# Nanobody variants against holo-[acyl-carrier-protein] synthase

The target was holo-[acyl-carrier-protein] synthase from Bacillales.

Target sequence: MIKGIGLDMIDLERVKQVVEKNPRFIERVLTEKEIKQFEKYEGNRKIEFLAGRFAAKEAYAKANGTGFGKHLSFTDVEILQVEDGRPHVTLPVKSGENVFVSITHTARSAAAQVIIEI

Starting nanobody and first reference, numbered sequentially: EVQLVESGGGVVQPGGSLRLSCAASGFTISDVDMYWYRQAAGIERELIAYISKKGYPYYVDSVKGRFTISRDNSENTMYLQMNSLRAEDTGLYYCAREKPDTDDLWDTNLDLFHWGQGTLVTVSS

Modelled complex:
């Protein structure tokens, strides 16, 4: 049974500009494990990774029905690439829930969808 | 009563090195994110390097591999080691910290920072 579906899209240039002005965005959005994956990329691929994770976490918050705030921060949601290169939601862990994520990008945008199944 | 005092600027030949210092008072430097900005004549201040309170460093591409940000928590001082200096590195160098209580991920307004007065670096032959 689907608990919720979330979809989000973000402009890559918007993410690039905020990071160039203030890189705290990186640590505010990414977990330590995600930063390790992020650091493997260079140039525009860093921005694509970061924007993809931002969009995926926004999509998670929409699917969860809570948004971000006191009860859920960006770093409470973790999405890691596993051995096959596909992203998986590794945090939060909630008993009885299966979380699915897909991330894509174009030259200008990153988009992500999250489905929470119970 | 936050104060930031930069020092270590000067005149250096291309290829030379300088170490900038940022002495902080009114707060503990390891509790906050800290920044180095540079301002060339006629240009807005631009980010050079950042070190988070957790110790995560960031460098813009133009200085990566040449500059190293660090801090000494016992002296409450941040440093910028600048090697292989080029003419385009000439400018007024500022250290900065964000003012407290900002939650907006997207706000990049420079008014969100406490600034030092700057230290001048001139790279010329």
């Amino acid at each position: 049974m689907i608990k919720g579906i979330g979809l989000d899209m973000i402009d890559l240039e918007r993410v690039k500009q905020v990071v160039e002005k203030n890189p705290r965005f990186i640590e505010r959005v990414l977990t330590e494990k995600e930063i390790k994956q992020f650091e493997k990329y260079e140039g525009n691929r860093k921005i694509e990774f970061l924007a993809g994770r931002f969009a995926a976490k926004e999509a998670y918050a929409k699917a969860n029905g809570t948004g971000f705030g006191k009860h859920l921060s960006f770093t409470d949601v973790e999405i890691l690439q596993v051995e096959d290169g596909r992203p998986h939601v590794t945090l939060p862990v909630k008993s009885g829930e299966n979380v699915f994520v897909s991330i894509t990008h174009t030259a200008r945008s990153a988009a992500a969808q999250v489905i929470i199944e119970i | 009563e936050v104060q930031l005092v930069e020092s270590g600027g000067g005149v250096v030949q291309p290829g030379g090195s300088l170490r900038l210092s940022c002495a902080a008072s009114g707060f503990t430097i390891s509790d906050v994110d800290m920044y180095w900005y540079r301002q060339a004549a006629g240009i807005e201040r631009e980010l050079i390097a950042y070190i988070s309170k957790k110790g995560y460093p960031y460098y813009v591409d133009s200085v990566k591999g040449r500059f190293t940000i660090s801090r000494d928590n016992s002296e409450n001082t941040m440093y910028l080691q600048m090697n292989s200096l080029r003419a385009e590195d000439t400018g007024l160098y500022y250290c900065a910290r964000e003012k407290p209580d900002t939650d907006d991920l997207w706000d990049t307004n420079l008014d969100l920072f406490h600034w030092g007065q700057g230290t001048l670096v001139t790279v010329s032959s």

Every structure, gain, loss and unchanged result below was computed rather than measured.

## Y to H at position 56, T to D at position 108

Tried Y to H at position 56 with T to D at position 108; predicted binding dropped sharply. In the reference, Y56 of CDR2 lay against target E27 and hydrogen-bonded to target E39, while T108 of CDR3 touched target V18 and K21. The variant could not be placed reliably, so neither mutation could be singled out. Both were discarded.

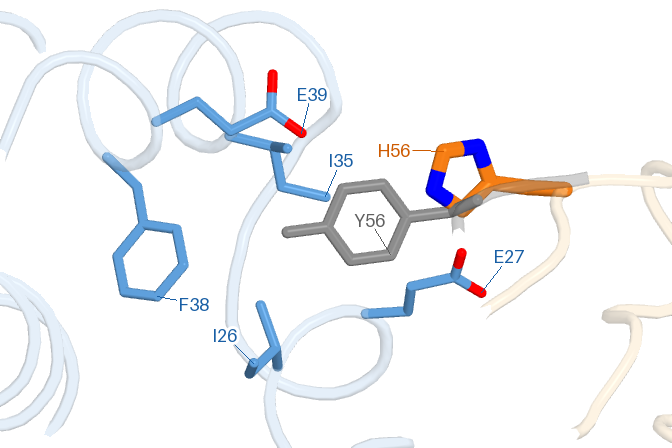
Y to H at position 56, with the old side chain gray, the new one orange, and target I26, E27, I35, F38 and E39 blue. In every panel, a dashed line is a polar contact in that particular model; the text goes by what most predictions agree on, which may be fewer bonds.

## D to E at position 33

Annotation for D to E at position 33: predicted to reduce affinity. Both versions of this CDR1 residue put a negative charge near target E27, so the longer side chain probably left that repulsion unrelieved. Binder Y56 also lost its packing against target E27. The reference kept D33.

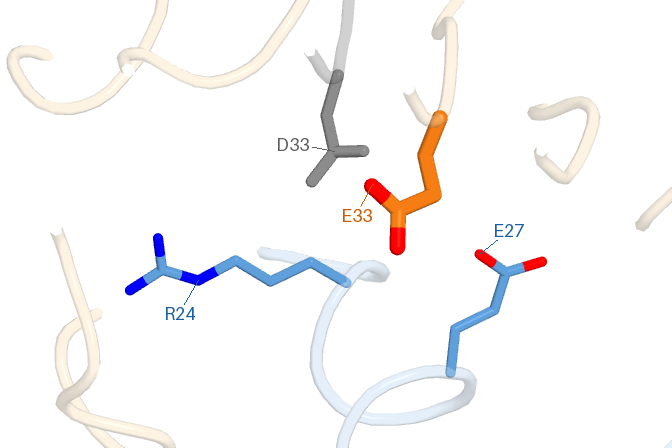
D to E at position 33, beside target R24 and E27.

## Y to F at positions 50 and 58

Owing to Y to F at positions 50 and 58, the modelled complex strengthened. In CDR2, F50 still rested on target P23 and R24 but gave up the hydrogen bond to target E27. Binder F58 held on to target V19 and P23 and lost I26, and binder K64 no longer sat near the like-charged target K46. Plain aromatic rings may have suited the nonpolar surface around the proline. This variant became the reference.

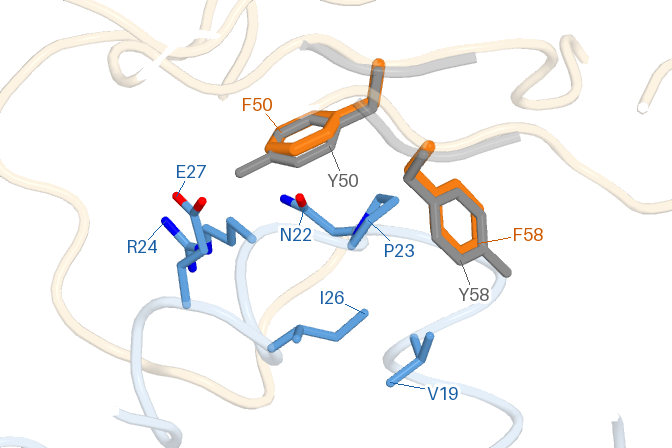
Y to F at positions 50 and 58, with target V19, P23, R24, I26 and E27.

## Y to R at position 56, T to K at position 102

Tried Y to R at position 56 with T to K at position 102; binding fell, per the model. Binder R56 kept the packing on target E27 and added salt bridges to target E27, E32 and E39. In CDR3, T102 had grazed target R24 and R28, whereas K102 found no lasting partner. Binder D33 and D103 gained salt bridges to target R28.

Losing the ring, or placing a lysine near two arginines, may have outweighed the new charge pairs. Neither mutation was kept.

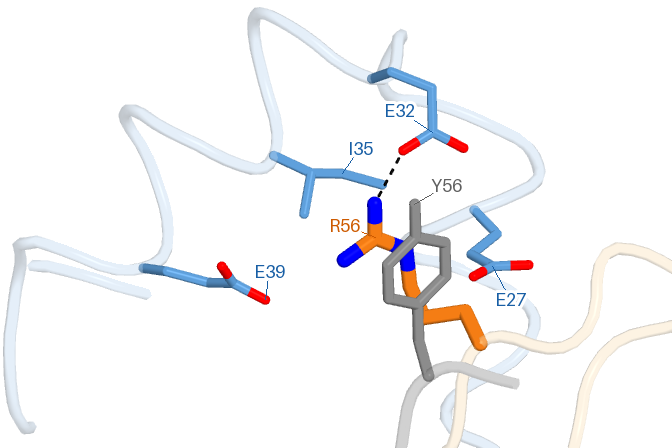
Y to R at position 56, with target E27, E32, I35 and E39.

## F to Y at position 58

Annotation for F to Y at position 58: roughly neutral for predicted affinity. Binder F58 had touched target V19 and P23, and Y58 touched only P23. The hydroxyl seemed to matter little here, which pointed to position 50 as the source of the earlier gain. The reference retained F58.

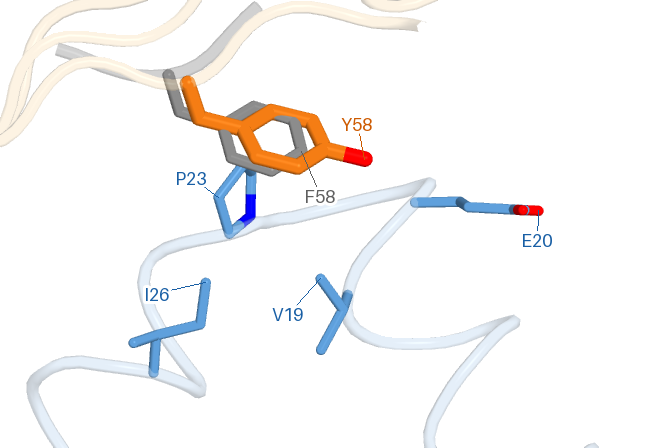
F to Y at position 58, near target V19, E20, P23 and I26.

## Y to H at position 56, T to Q at position 108

With Y to H at position 56 and T to Q at position 108, the computed complex weakened greatly. Binder H56 only brushed target E27 and E32, where Y56 had packed against E27. Binder position 108 traded contact with target K21 for packing and a hydrogen bond with target N22. Meanwhile, binder Y35 and E98 lost their hold on that asparagine, so the glutamine may have displaced its existing partners. Either mutation could have caused the drop, and both were left behind.

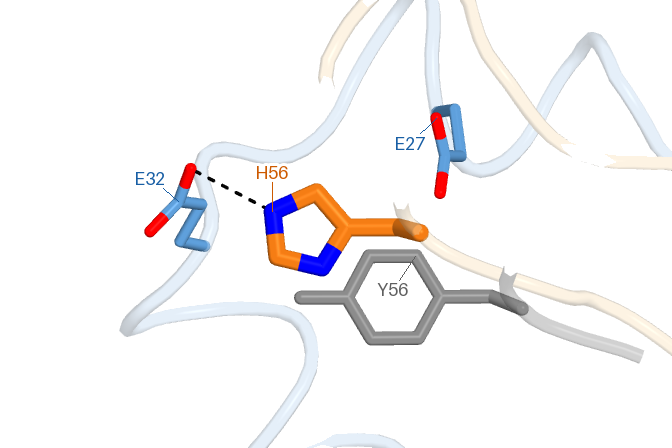
Y to H at position 56, beside target E27 and E32.

## F to Y at position 50

Tried F to Y at position 50; predicted binding fell steeply. Binder F50 had covered target P23 and R24, and restoring the hydroxyl left no dependable binding geometry. This supported a preference for phenylalanine, although the contacts did not explain the size of the loss, since the starting design had accommodated Y50 alongside Y58. F50 stayed.

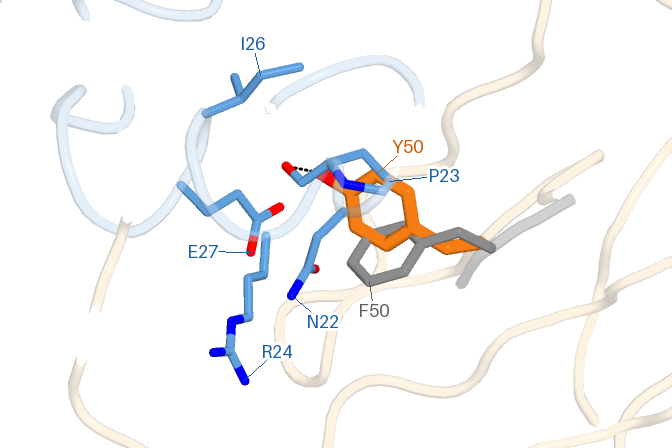
F to Y at position 50, with target N22, P23, R24, I26 and E27.

## E to W at position 98

Annotation for E to W at position 98: about affinity-neutral in the model. In CDR3, E98 had hydrogen-bonded to target N22 and both packed and formed a salt bridge with target R24. W98 kept only the packing. A new salt bridge from binder D103 to target R28 and a backbone hydrogen bond from binder D107 to target N22 may have compensated. The reference was unchanged.

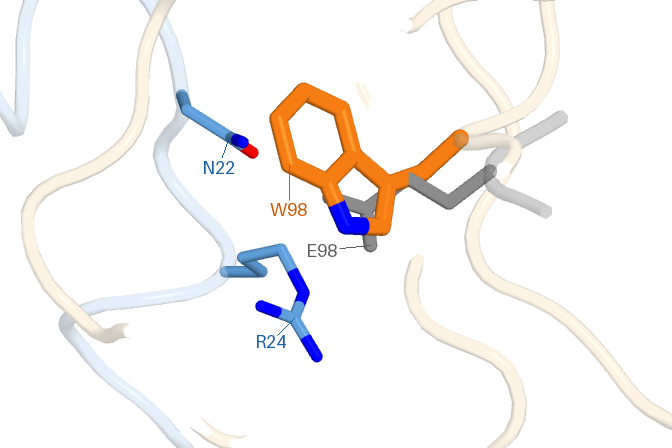
E to W at position 98, beside target N22 and R24.

## Y to V at position 56, D to Y at position 107

Owing to Y to V at position 56 and D to Y at position 107, the predicted complex became much weaker. Binder Y56 had leaned on target E27, while D107 of CDR3 scarcely reached target R24. Valine may have been too short, or the new tyrosine may have disturbed the loop, but the structure was too uncertain to tell. The variant was set aside.

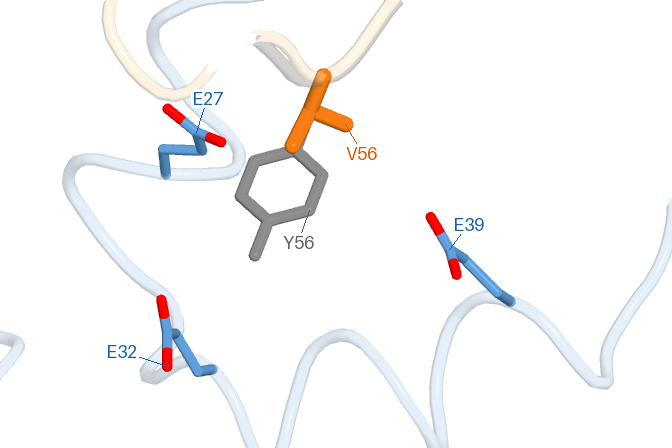
Y to V at position 56, overlaid on the reference pose, with target E27, E32 and E39.

## F to K at position 50, Y to F at position 56

Tried F to K at position 50 with Y to F at position 56; modelled binding dropped heavily. The original rings had contacted target P23, R24 and E27, but the variant gave no trustworthy arrangement. A lysine beside target R24 could have been repelled, though a cost from removing the hydroxyl of binder Y56 could not be excluded. The reference stood.

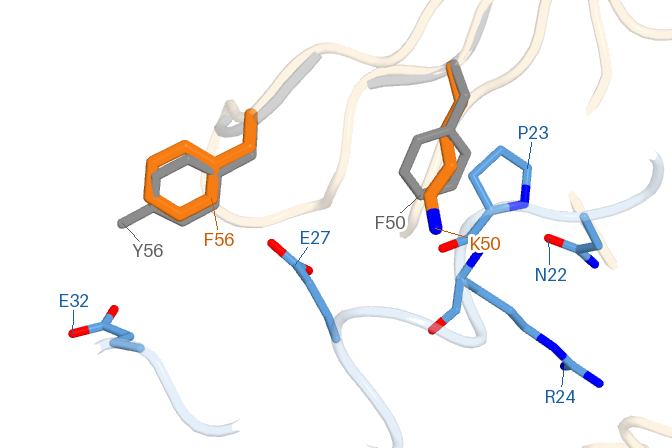
F to K at position 50 and Y to F at position 56, overlaid on the reference pose, with target P23, R24, E27 and E32.

## F to D at position 50, D to Q at position 103

Annotation for F to D at position 50 with D to Q at position 103: strongly affinity-reducing, as computed. Binder F50 had sat against target P23 and R24, and D103 of CDR3 had lightly touched target R28. The new contacts could not be assigned with confidence. A small, charged aspartate was plausibly a poor substitute for the ring, but the two effects were not separated. Neither mutation was carried forward.

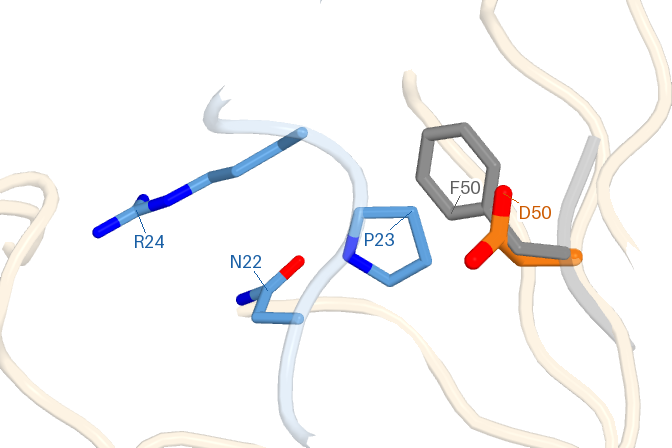
F to D at position 50, overlaid on the reference pose, with target N22, P23 and R24.

## Y to Q at position 35

Owing to Y to Q at position 35, the modelled complex weakened severely. Y35 of CDR1 had packed against the target's loop residue N22 and hydrogen-bonded to it, whereas Q35 made no persistent contact. Glutamine can also form hydrogen bonds, but it apparently lacked the reach and flat surface needed here. Y35 was retained.

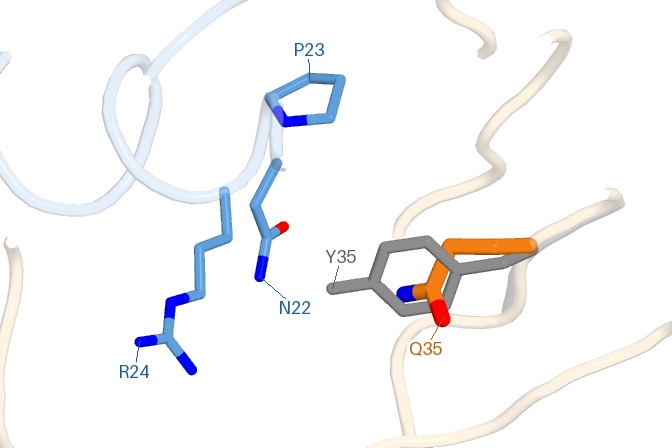
Y to Q at position 35, near target N22, P23 and R24.

## D to Y at position 103, L to Q at position 105

Tried D to Y at position 103 with L to Q at position 105; predicted binding declined sharply. L105 of CDR3 had nestled against target F25, R28 and F74, while binder D103 only skimmed R28. No reliable placement emerged for the variant. A polar amide facing two phenylalanines was a plausible cause, although the added tyrosine could have contributed. Both mutations were dropped.

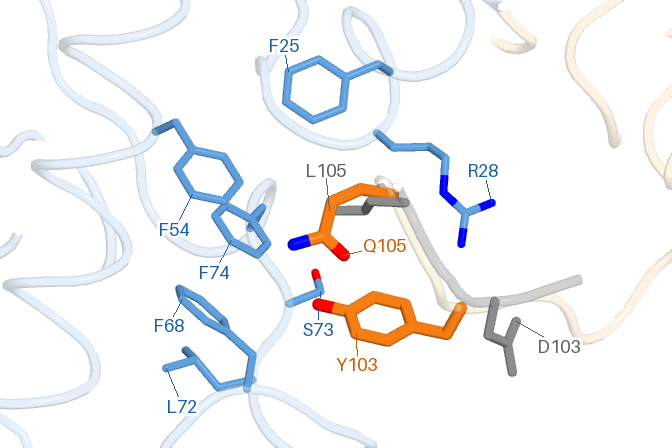
L to Q at position 105 and D to Y at position 103, with target residues including F25, R28, F54 and F74.

## E to W at position 98, L to M at position 105

Annotation for E to W at position 98 with L to M at position 105: predicted to enhance affinity. Binder W98 again kept only the packing on target R24, and binder M105 met target F25, R28 and F74 as leucine had. Binder D33 gained a salt bridge to target R24 as binder D104 lost its backbone hydrogen bond there, and binder L47 reached target E20.

Because W98 alone had been neutral, the gain seemed to need M105, by itself or together with W98. Flexible methionine may have fitted the aromatic patch more closely. This variant became the reference.

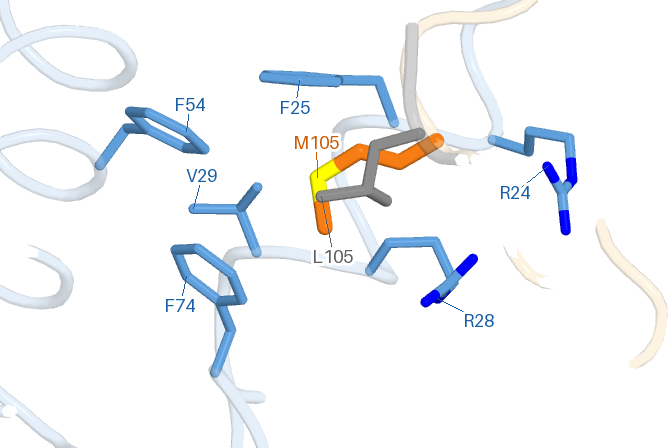
L to M at position 105, with target F25, R28, V29, F54 and F74.

## P to T at position 57

Owing to P to T at position 57, the predicted complex strengthened. P57 of CDR2 had made no stable contact, and T57 only just reached target E39, so direct contacts did not explain the gain. Removing proline may have freed the backbone between binder Y56 and F58. The mutation was kept.

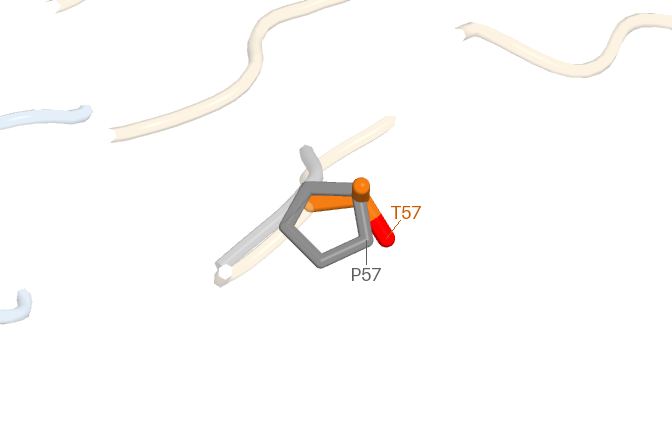
P to T at position 57, with no target residue near enough to show.

## The best design and what the predictions favored

The last variant was the best overall, with far better predicted binding than the start. It carried Y to F at positions 50 and 58, P to T at position 57, E to W at position 98 and L to M at position 105.

Final sequence: EVQLVESGGGVVQPGGSLRLSCAASGFTISDVDMYWYRQAAGIERELIAFISKKGYTFYVDSVKGRFTISRDNSENTMYLQMNSLRAEDTGLYYCARWKPDTDDMWDTNLDLFHWGQGTLVTVSS

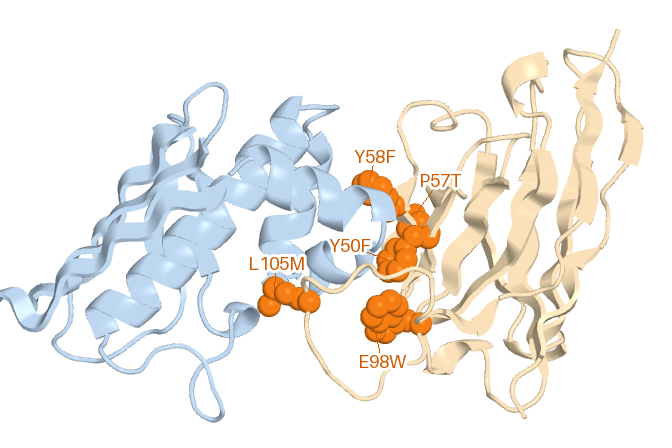
The final complex, with the target pale blue, the binder pale orange and the side chains that differ from the start as orange spheres.

The predictions favored aromatic side chains around target N22, P23 and R24: tyrosine at binder position 35, phenylalanine at 50, and either ring at 58. They also favored hydrophobic CDR3 residues around target F25. Binder M105, paired with W98, reached target F74, while binder W106, never varied, lay against target I10, R14, V15, V18, F25 and F54. Threonine was preferred to proline at binder position 57. Binder Y56, which ended up against target I26, E27, I35 and E39, looked worth keeping, as did binder T108, although neither was mutated alone.

The predictions argued against glutamine at binder position 35, glutamate at 33 and tyrosine at 50. Paired mutations also cast doubt on a charge at 50 and a polar residue at 105. Extra salt bridges or a new hydrogen bond did not ensure better predicted binding.